# Shaping a minibinder against Cas2

An aspartate stands among the largely nonpolar side chains of a β-sheet in Cas2, a bacterial CRISPR-associated endoribonuclease. That sheet and its neighboring loops and helices formed the site for a 63-residue minibinder.

Target sequence: MSTRGWYLVAYDVRDDARLRRTAKLLEGYGERVQYSVFRCHLSTREEEKLRWDLTRLLVKEDGWLIVPVCESCIKRLRKRDTRAAWPEDPPGHVII

Starting binder: GEEEEEELEEERREALEFHEEFQEEIIIMIRHQFGNEEDAEKYIRQFVKIFGRQFERFLKRLN

Modelled complex:
């Protein structure tokens, strides 16, 4: 019986189309907390599947990281501050 | 114009402040998660590299 843990997922994707696909993939696993950073509550099987999905989707020039984190730590993170002027690359929900 | 350039520079400063604050929060989180310094430092380096490269792209788009 697998148990679920919290993970921080960050990425640097160099292609706009892959960037959008990466964001859409991660929205199926968790919640965005900052541009290119998600928090995900995953079982071991789901974490392994996410790693597989990212490996298939991304290329060598891209970067990504999955880090297990404690629940109290991850819940203290603020979601994206809407007052911050982060320029958006194409929205993660735009599909070409 | 001069006024638009001042607004853009303020936007860049705010973005830098948020980037640094968020990055520091993540660094603290990683150190809390891992009891040994070696594991924590490995993840911290990876995160700083990834998040820093993404932030550089954002800064270029502000110009």

All structures and outcomes described here were computed rather than measured.

The binder began with two helices joined by a loop. Helix 1 lay against target residues including L8, V69, C73 and L77, while helix 2 ran across L65, A10 and the aspartate, D12. At each step a script altered the running best, at first the starting design, and the variant was compared with it.

## Step 1: Y43L

Binder Y43, in helix 2, packed against target L65 and V67. The Y43L variant was predicted to bind about as well as the running best and was not kept. Leucine only grazed L65, while small contacts shifted elsewhere. The aromatic ring was apparently dispensable here.

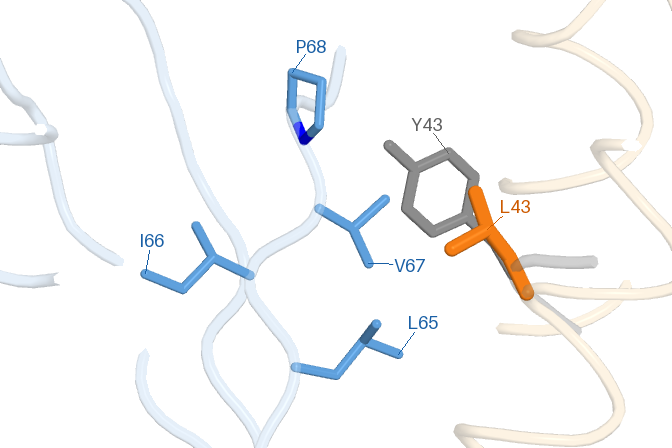
Y43L beside target L65, V67 and P68, with the old side chain gray, the new one orange and target residues blue. Here and below, any dashes link polar atoms that lie close in one sampled model; the text follows the consensus of the predictions, so the two can differ.

## Step 2: I30D

Binder I30, in helix 1, had no steady contact with the target. In the model, I30D greatly destabilized the complex and was discarded. The variant could not be placed on the target with confidence. A plausible cause is that the position lay among nonpolar side chains, where a carboxylate would lose its water without finding a partner.

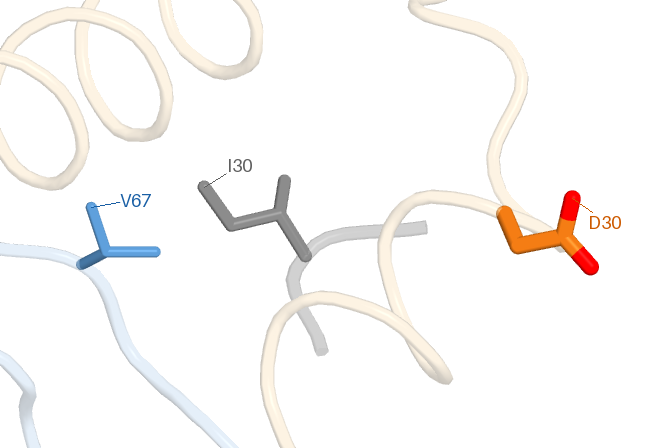
I30D near target V67, with the variant laid onto the earlier design's pose.

## Step 3: R53M

Binder R53, in helix 2, packed against target D12 and formed a salt bridge with it, but also lay near the like charge of target R14. With R53M, predicted binding stayed flat, and arginine was retained. Methionine still packed on D12. Losing the attraction and the repulsion together may have left little net effect.

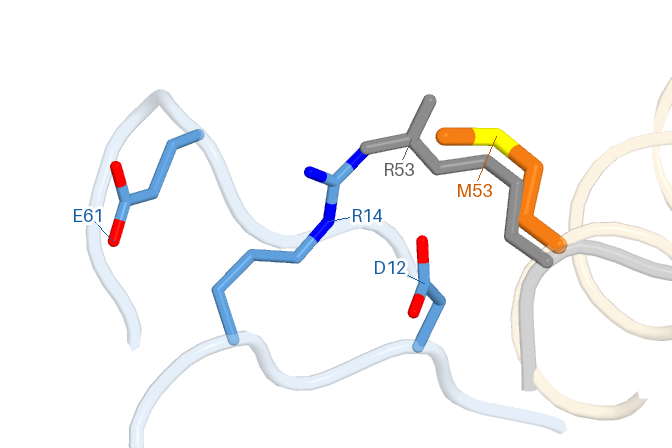
R53M with target D12, R14 and E61.

## Step 4: H19V and F51I

Binder H19, in helix 1, had no regular target partner, whereas F51, in helix 2, rested on target Q34 and V37. The variant carrying H19V and F51I was predicted to be a far worse binder than the running best and was dropped.

Binder V19 and F18 now met target W86, but I51 scarcely reached Q34 and V37. Isoleucine may have been too short to replace the ring, and both new residues are β-branched, which helices tend to disfavor. Neither change was tested alone.

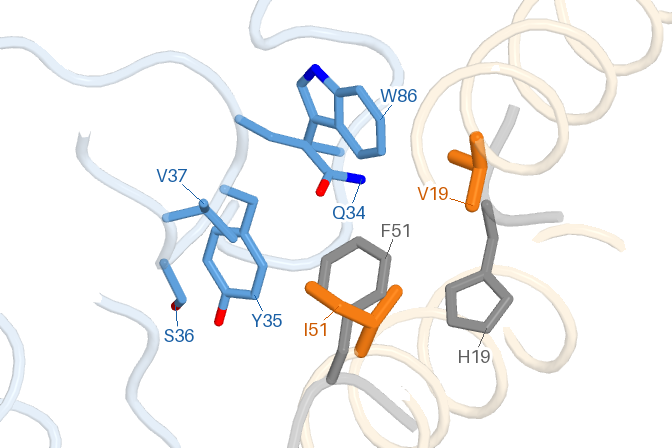
H19V and F51I with target Q34, Y35, V37 and W86.

## Step 5: F18P and F34Q

Binder F18, in helix 1, made no consistent target contact, and F34, in the loop, packed on target V67 and P68. Together, F18P and F34Q severely destabilized the modelled complex and were rejected. No reliable binding arrangement emerged. Proline lacks the amide hydrogen needed within a helix, and glutamine is a polar substitute for a ring on a nonpolar patch, so either could have been responsible.

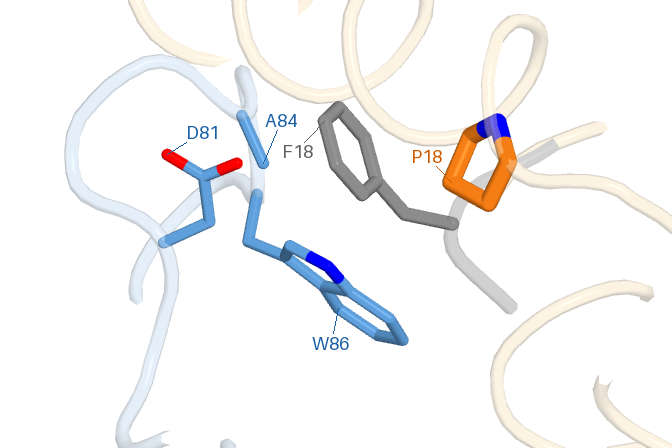
F18P near target D81, A84 and W86, with the variant laid onto the earlier design's pose.

## Step 6: R61K

Binder R61, near the end of helix 2, lay against target P87. Expected binding held level with R61K, so the running best stood. Lysine kept the positive charge and brushed target P91 and V94 instead, suggesting that the contact with P87 contributed little.

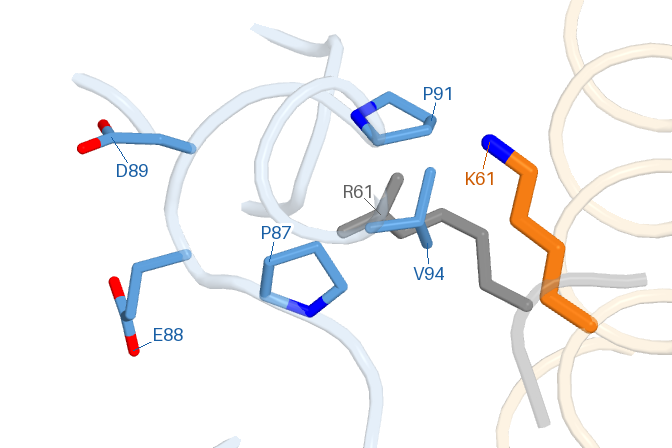
R61K with target P87, P91 and V94.

## Step 7: I50S

Binder I50, in helix 2, nestled among target A10, Y11, D12, G63, W64 and L65. The I50S variant was predicted to bind worse than the running best and was set aside.

Serine kept only a faint contact with D12. Binder Q54 gained a hydrogen bond to that aspartate, and binder R53 packed on target R14, but these evidently did not compensate. The small, polar side chain probably left unfilled a hollow that isoleucine had occupied.

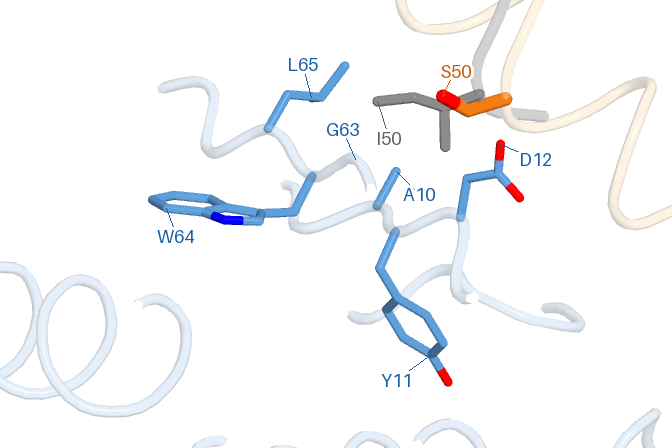
I50S with target A10, Y11, D12, G63, W64 and L65.

## Step 8: R57Y

Binder R57, in helix 2, donated a hydrogen bond to the backbone of target V13. R57Y was computed to stabilize the complex, and the variant became the running best.

Tyrosine packed on target R14 and L19 and hydrogen-bonded to target D16. Binder Q54 took over the bond to the V13 backbone, and the backbone of binder R53 bonded to R14. Tyrosine probably suited this mixed surface because it offers a ring for packing and a hydroxyl for the carboxylate. Removing a positive charge near R14 may also have helped.

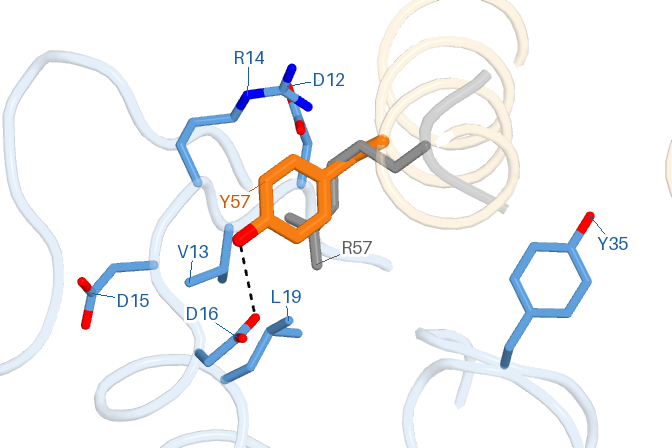
R57Y with target V13, R14, D16 and L19.

## Step 9: A15E and F58W

Binder A15, in helix 1, touched target W86, while F58, in helix 2, now packed on target L19, Y35 and P87. When A15E and F58W were applied, predicted binding went down, and neither was kept.

Glutamate formed a salt bridge with target R80 in place of the W86 contact, and tryptophan retained only P87. The larger ring may have fitted poorly between L19 and Y35, although the glutamate could also have carried a cost.

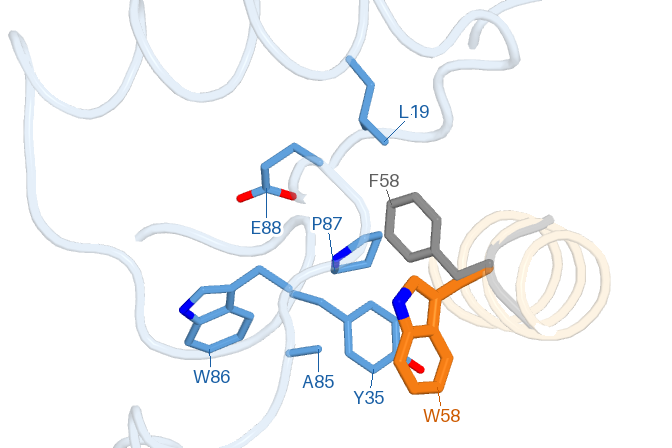
F58W with target L19, Y35, W86 and P87.

## Step 10: E25P

Binder E25, in the middle of helix 1, packed against target L77. The E25P variant was predicted to be a much poorer binder than the running best and was abandoned. Its position on the target was uncertain. Proline probably kinked or loosened the helix, disturbing the neighboring side chains that faced the target.

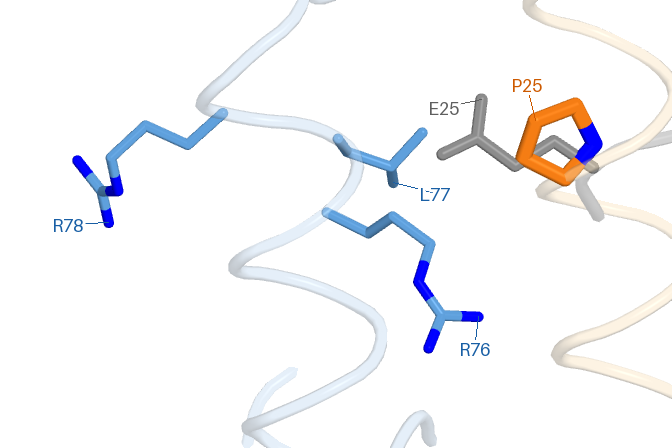
E25P near target R76, L77 and R78, with the variant laid onto the earlier design's pose.

## Step 11: F22D and Q33H

In binder helix 1, F22 packed on target Q34, V37 and L77, while Q33 touched target V69 and hydrogen-bonded to the backbone of P68 and C70. The pair F22D and Q33H destabilized the predicted complex and was not adopted.

Aspartate gained a hydrogen bond to Q34 and a salt bridge with target R80, but lost V37 and L77. Histidine packed on P68 and V69 and kept the bond to C70. Lost nonpolar packing at position 22 seems the likelier cause, though the changes were not separated.

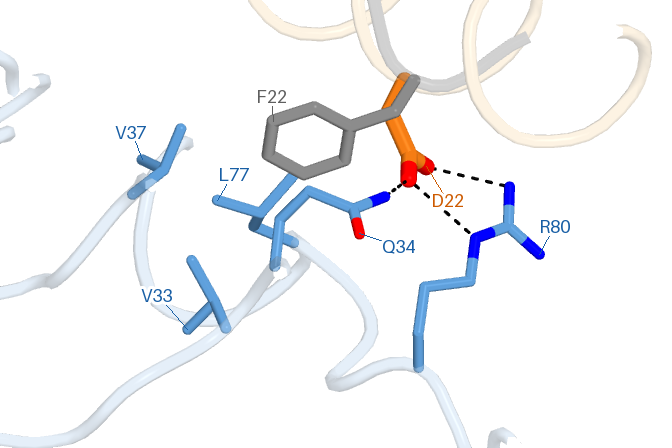
F22D with target Q34, V37, L77 and R80.

## Step 12: E11I and I30F

Neither E11 nor I30, both in binder helix 1, touched the target consistently. With E11I and I30F, predicted binding went up, and both were carried into the new running best.

I11 still had no steady target contact, but F30 reached target L8 and V67. Elsewhere, binder H19 met target Y35, and binder Y43 lost target L65. The ring plausibly filled nonpolar space beyond the reach of isoleucine, which would also fit the result with aspartate in step 2. A contribution from E11I could not be excluded.

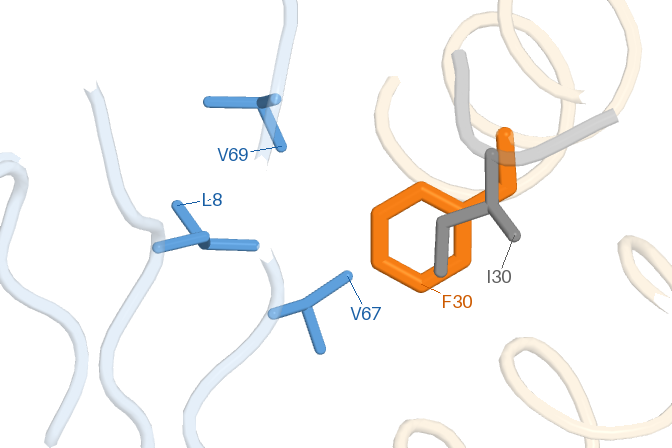
I30F with target L8, V67 and V69.

## Step 13: Q33S

Binder Q33, at the end of helix 1, still touched target V69 and bonded to the backbone of P68 and C70. The Q33S variant was predicted to match the running best and did not replace it.

Serine lost the bond to P68 but kept the other contacts. Binder M29 gained target L8 and I74, and binder F30 gained V69. A short polar side chain apparently sufficed, perhaps helped by this extra packing.

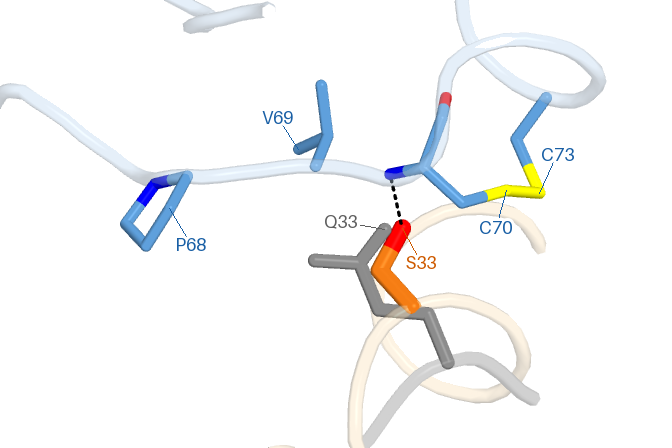
Q33S with target P68, V69, C70 and C73.

## Step 14: F51Y

Binder F51, in helix 2, packed on target Q34, Y35 and V37. F51Y left the stability of the modelled complex about unchanged, and phenylalanine stayed.

Tyrosine kept Q34 and V37, lost Y35 and added a hydrogen bond to Q34. That bond may merely have replaced bonds to water. Together with step 4, this suggested that the ring mattered more than the hydroxyl.

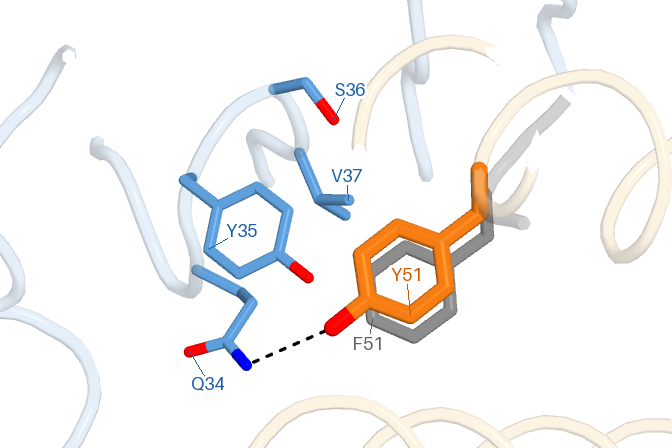
F51Y with target Q34, Y35 and V37.

## Step 15: F22I and M29L

In binder helix 1, F22 now contacted target V33, Q34, V37 and R80, and M29 lay on target C73 and L77. Applying F22I and M29L lowered the expected binding, so both were discarded.

Isoleucine reached only Q34, whereas leucine kept the partners of methionine and added target V69. As in step 11, the decline accompanied removal of the ring at position 22. This suggested a need for its size as well as its nonpolar character, although M29L may have contributed.

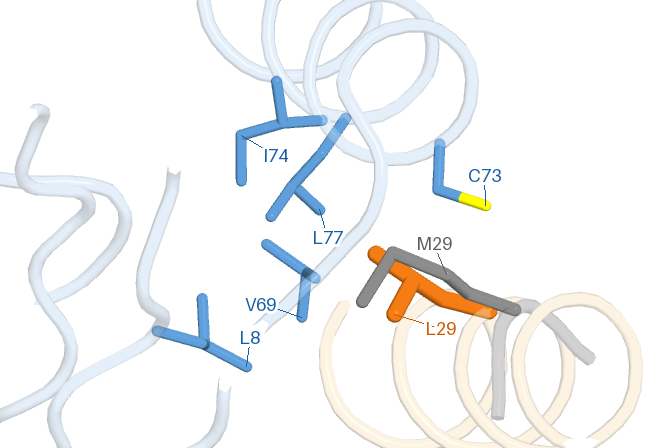
M29L with target V69, C73 and L77.

## Step 16: E14M

Binder E14, in helix 1, formed a salt bridge with target R83. The E14M variant was computed to be about as good a binder as the running best, which was retained. Methionine packed on target I96, and binder F18 met R83. Salt bridges at an interface edge often yield little, and the new packing may have covered any loss.

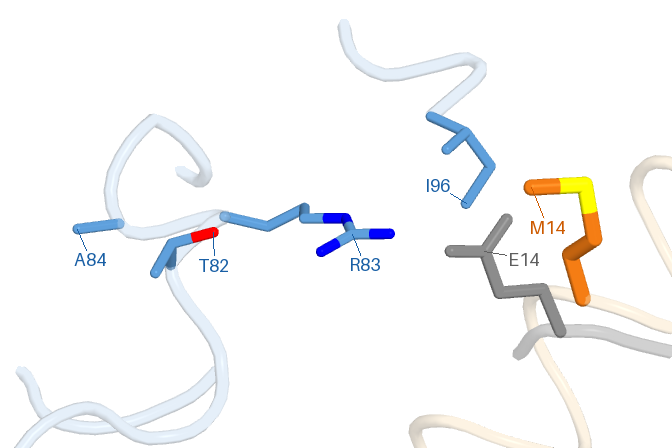
E14M with target R83 and I96.

## Step 17: A15L and Q33S

In binder helix 1, A15 rested on target W86, and Q33 contacted target P68, V69 and C70. Combining A15L with Q33S left the predicted complex about equally stable, and the pair was not taken forward. Leucine barely met target A84 and W86, while serine reproduced the contacts of step 13. The added bulk at position 15 seemed to find little to grip.

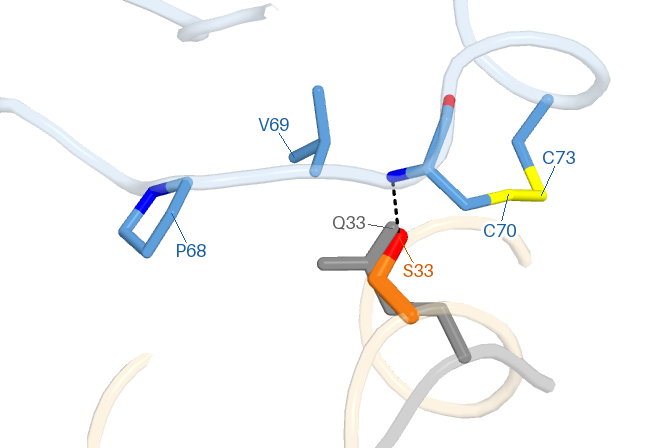
Q33S with target P68, V69, C70 and C73.

## Step 18: A15L

Here binder A15, the helix 1 residue touching target W86, was changed alone. With A15L, modelled binding remained level, and alanine was kept. Leucine had no lasting target contact, and binder F58 lost its own contact with W86. In agreement with step 17, the position appeared to tolerate a larger nonpolar residue without benefiting from it.

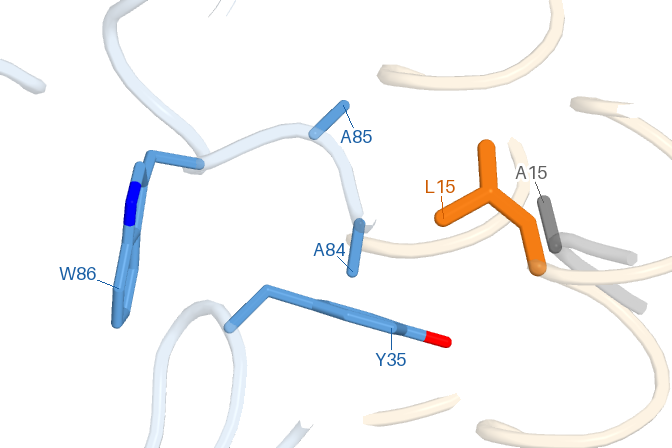
A15L with target Y35, A84 and W86.

## The final design

The best design overall came from step 12 and carried E11I, I30F and R57Y. It was predicted to bind far better than the starting design, with a confidently modelled interface.

Final binder: GEEEEEELEEIRREALEFHEEFQEEIIIMFRHQFGNEEDAEKYIRQFVKIFGRQFEYFLKRLN

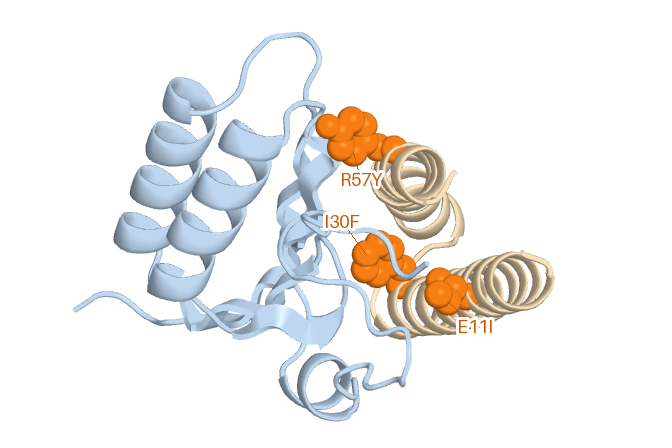
The whole final complex, with the target pale blue, the binder pale orange and side chains that differ from the start shown as orange spheres.

## What the target wants from a binder

The predictions favored substantial nonpolar side chains across the target's sheet. Binder I50 covered the surface around target A10 and L65, with binder F47 and I26 extending the packing to target L8. Aromatic rings were favored at binder position 30, against target L8 and V67, and at positions 22 and 51, against target Q34 and V37. Phenylalanine at 58, beside target L19 and Y35, appeared preferable to tryptophan. These ring preferences rested largely on paired changes and were therefore less certain.

At the charged edge, the predictions favored tyrosine at binder position 57, packing on target R14 and hydrogen-bonding to D16. Binder positions 14, 15, 33, 43, 53 and 61 each accepted an alternative with little computed effect.

The predictions argued against proline within helix 1, a negative charge at position 30 and a small polar residue at 50. They also disfavored variants that gave up close packing, even when a new salt bridge or hydrogen bond formed in return.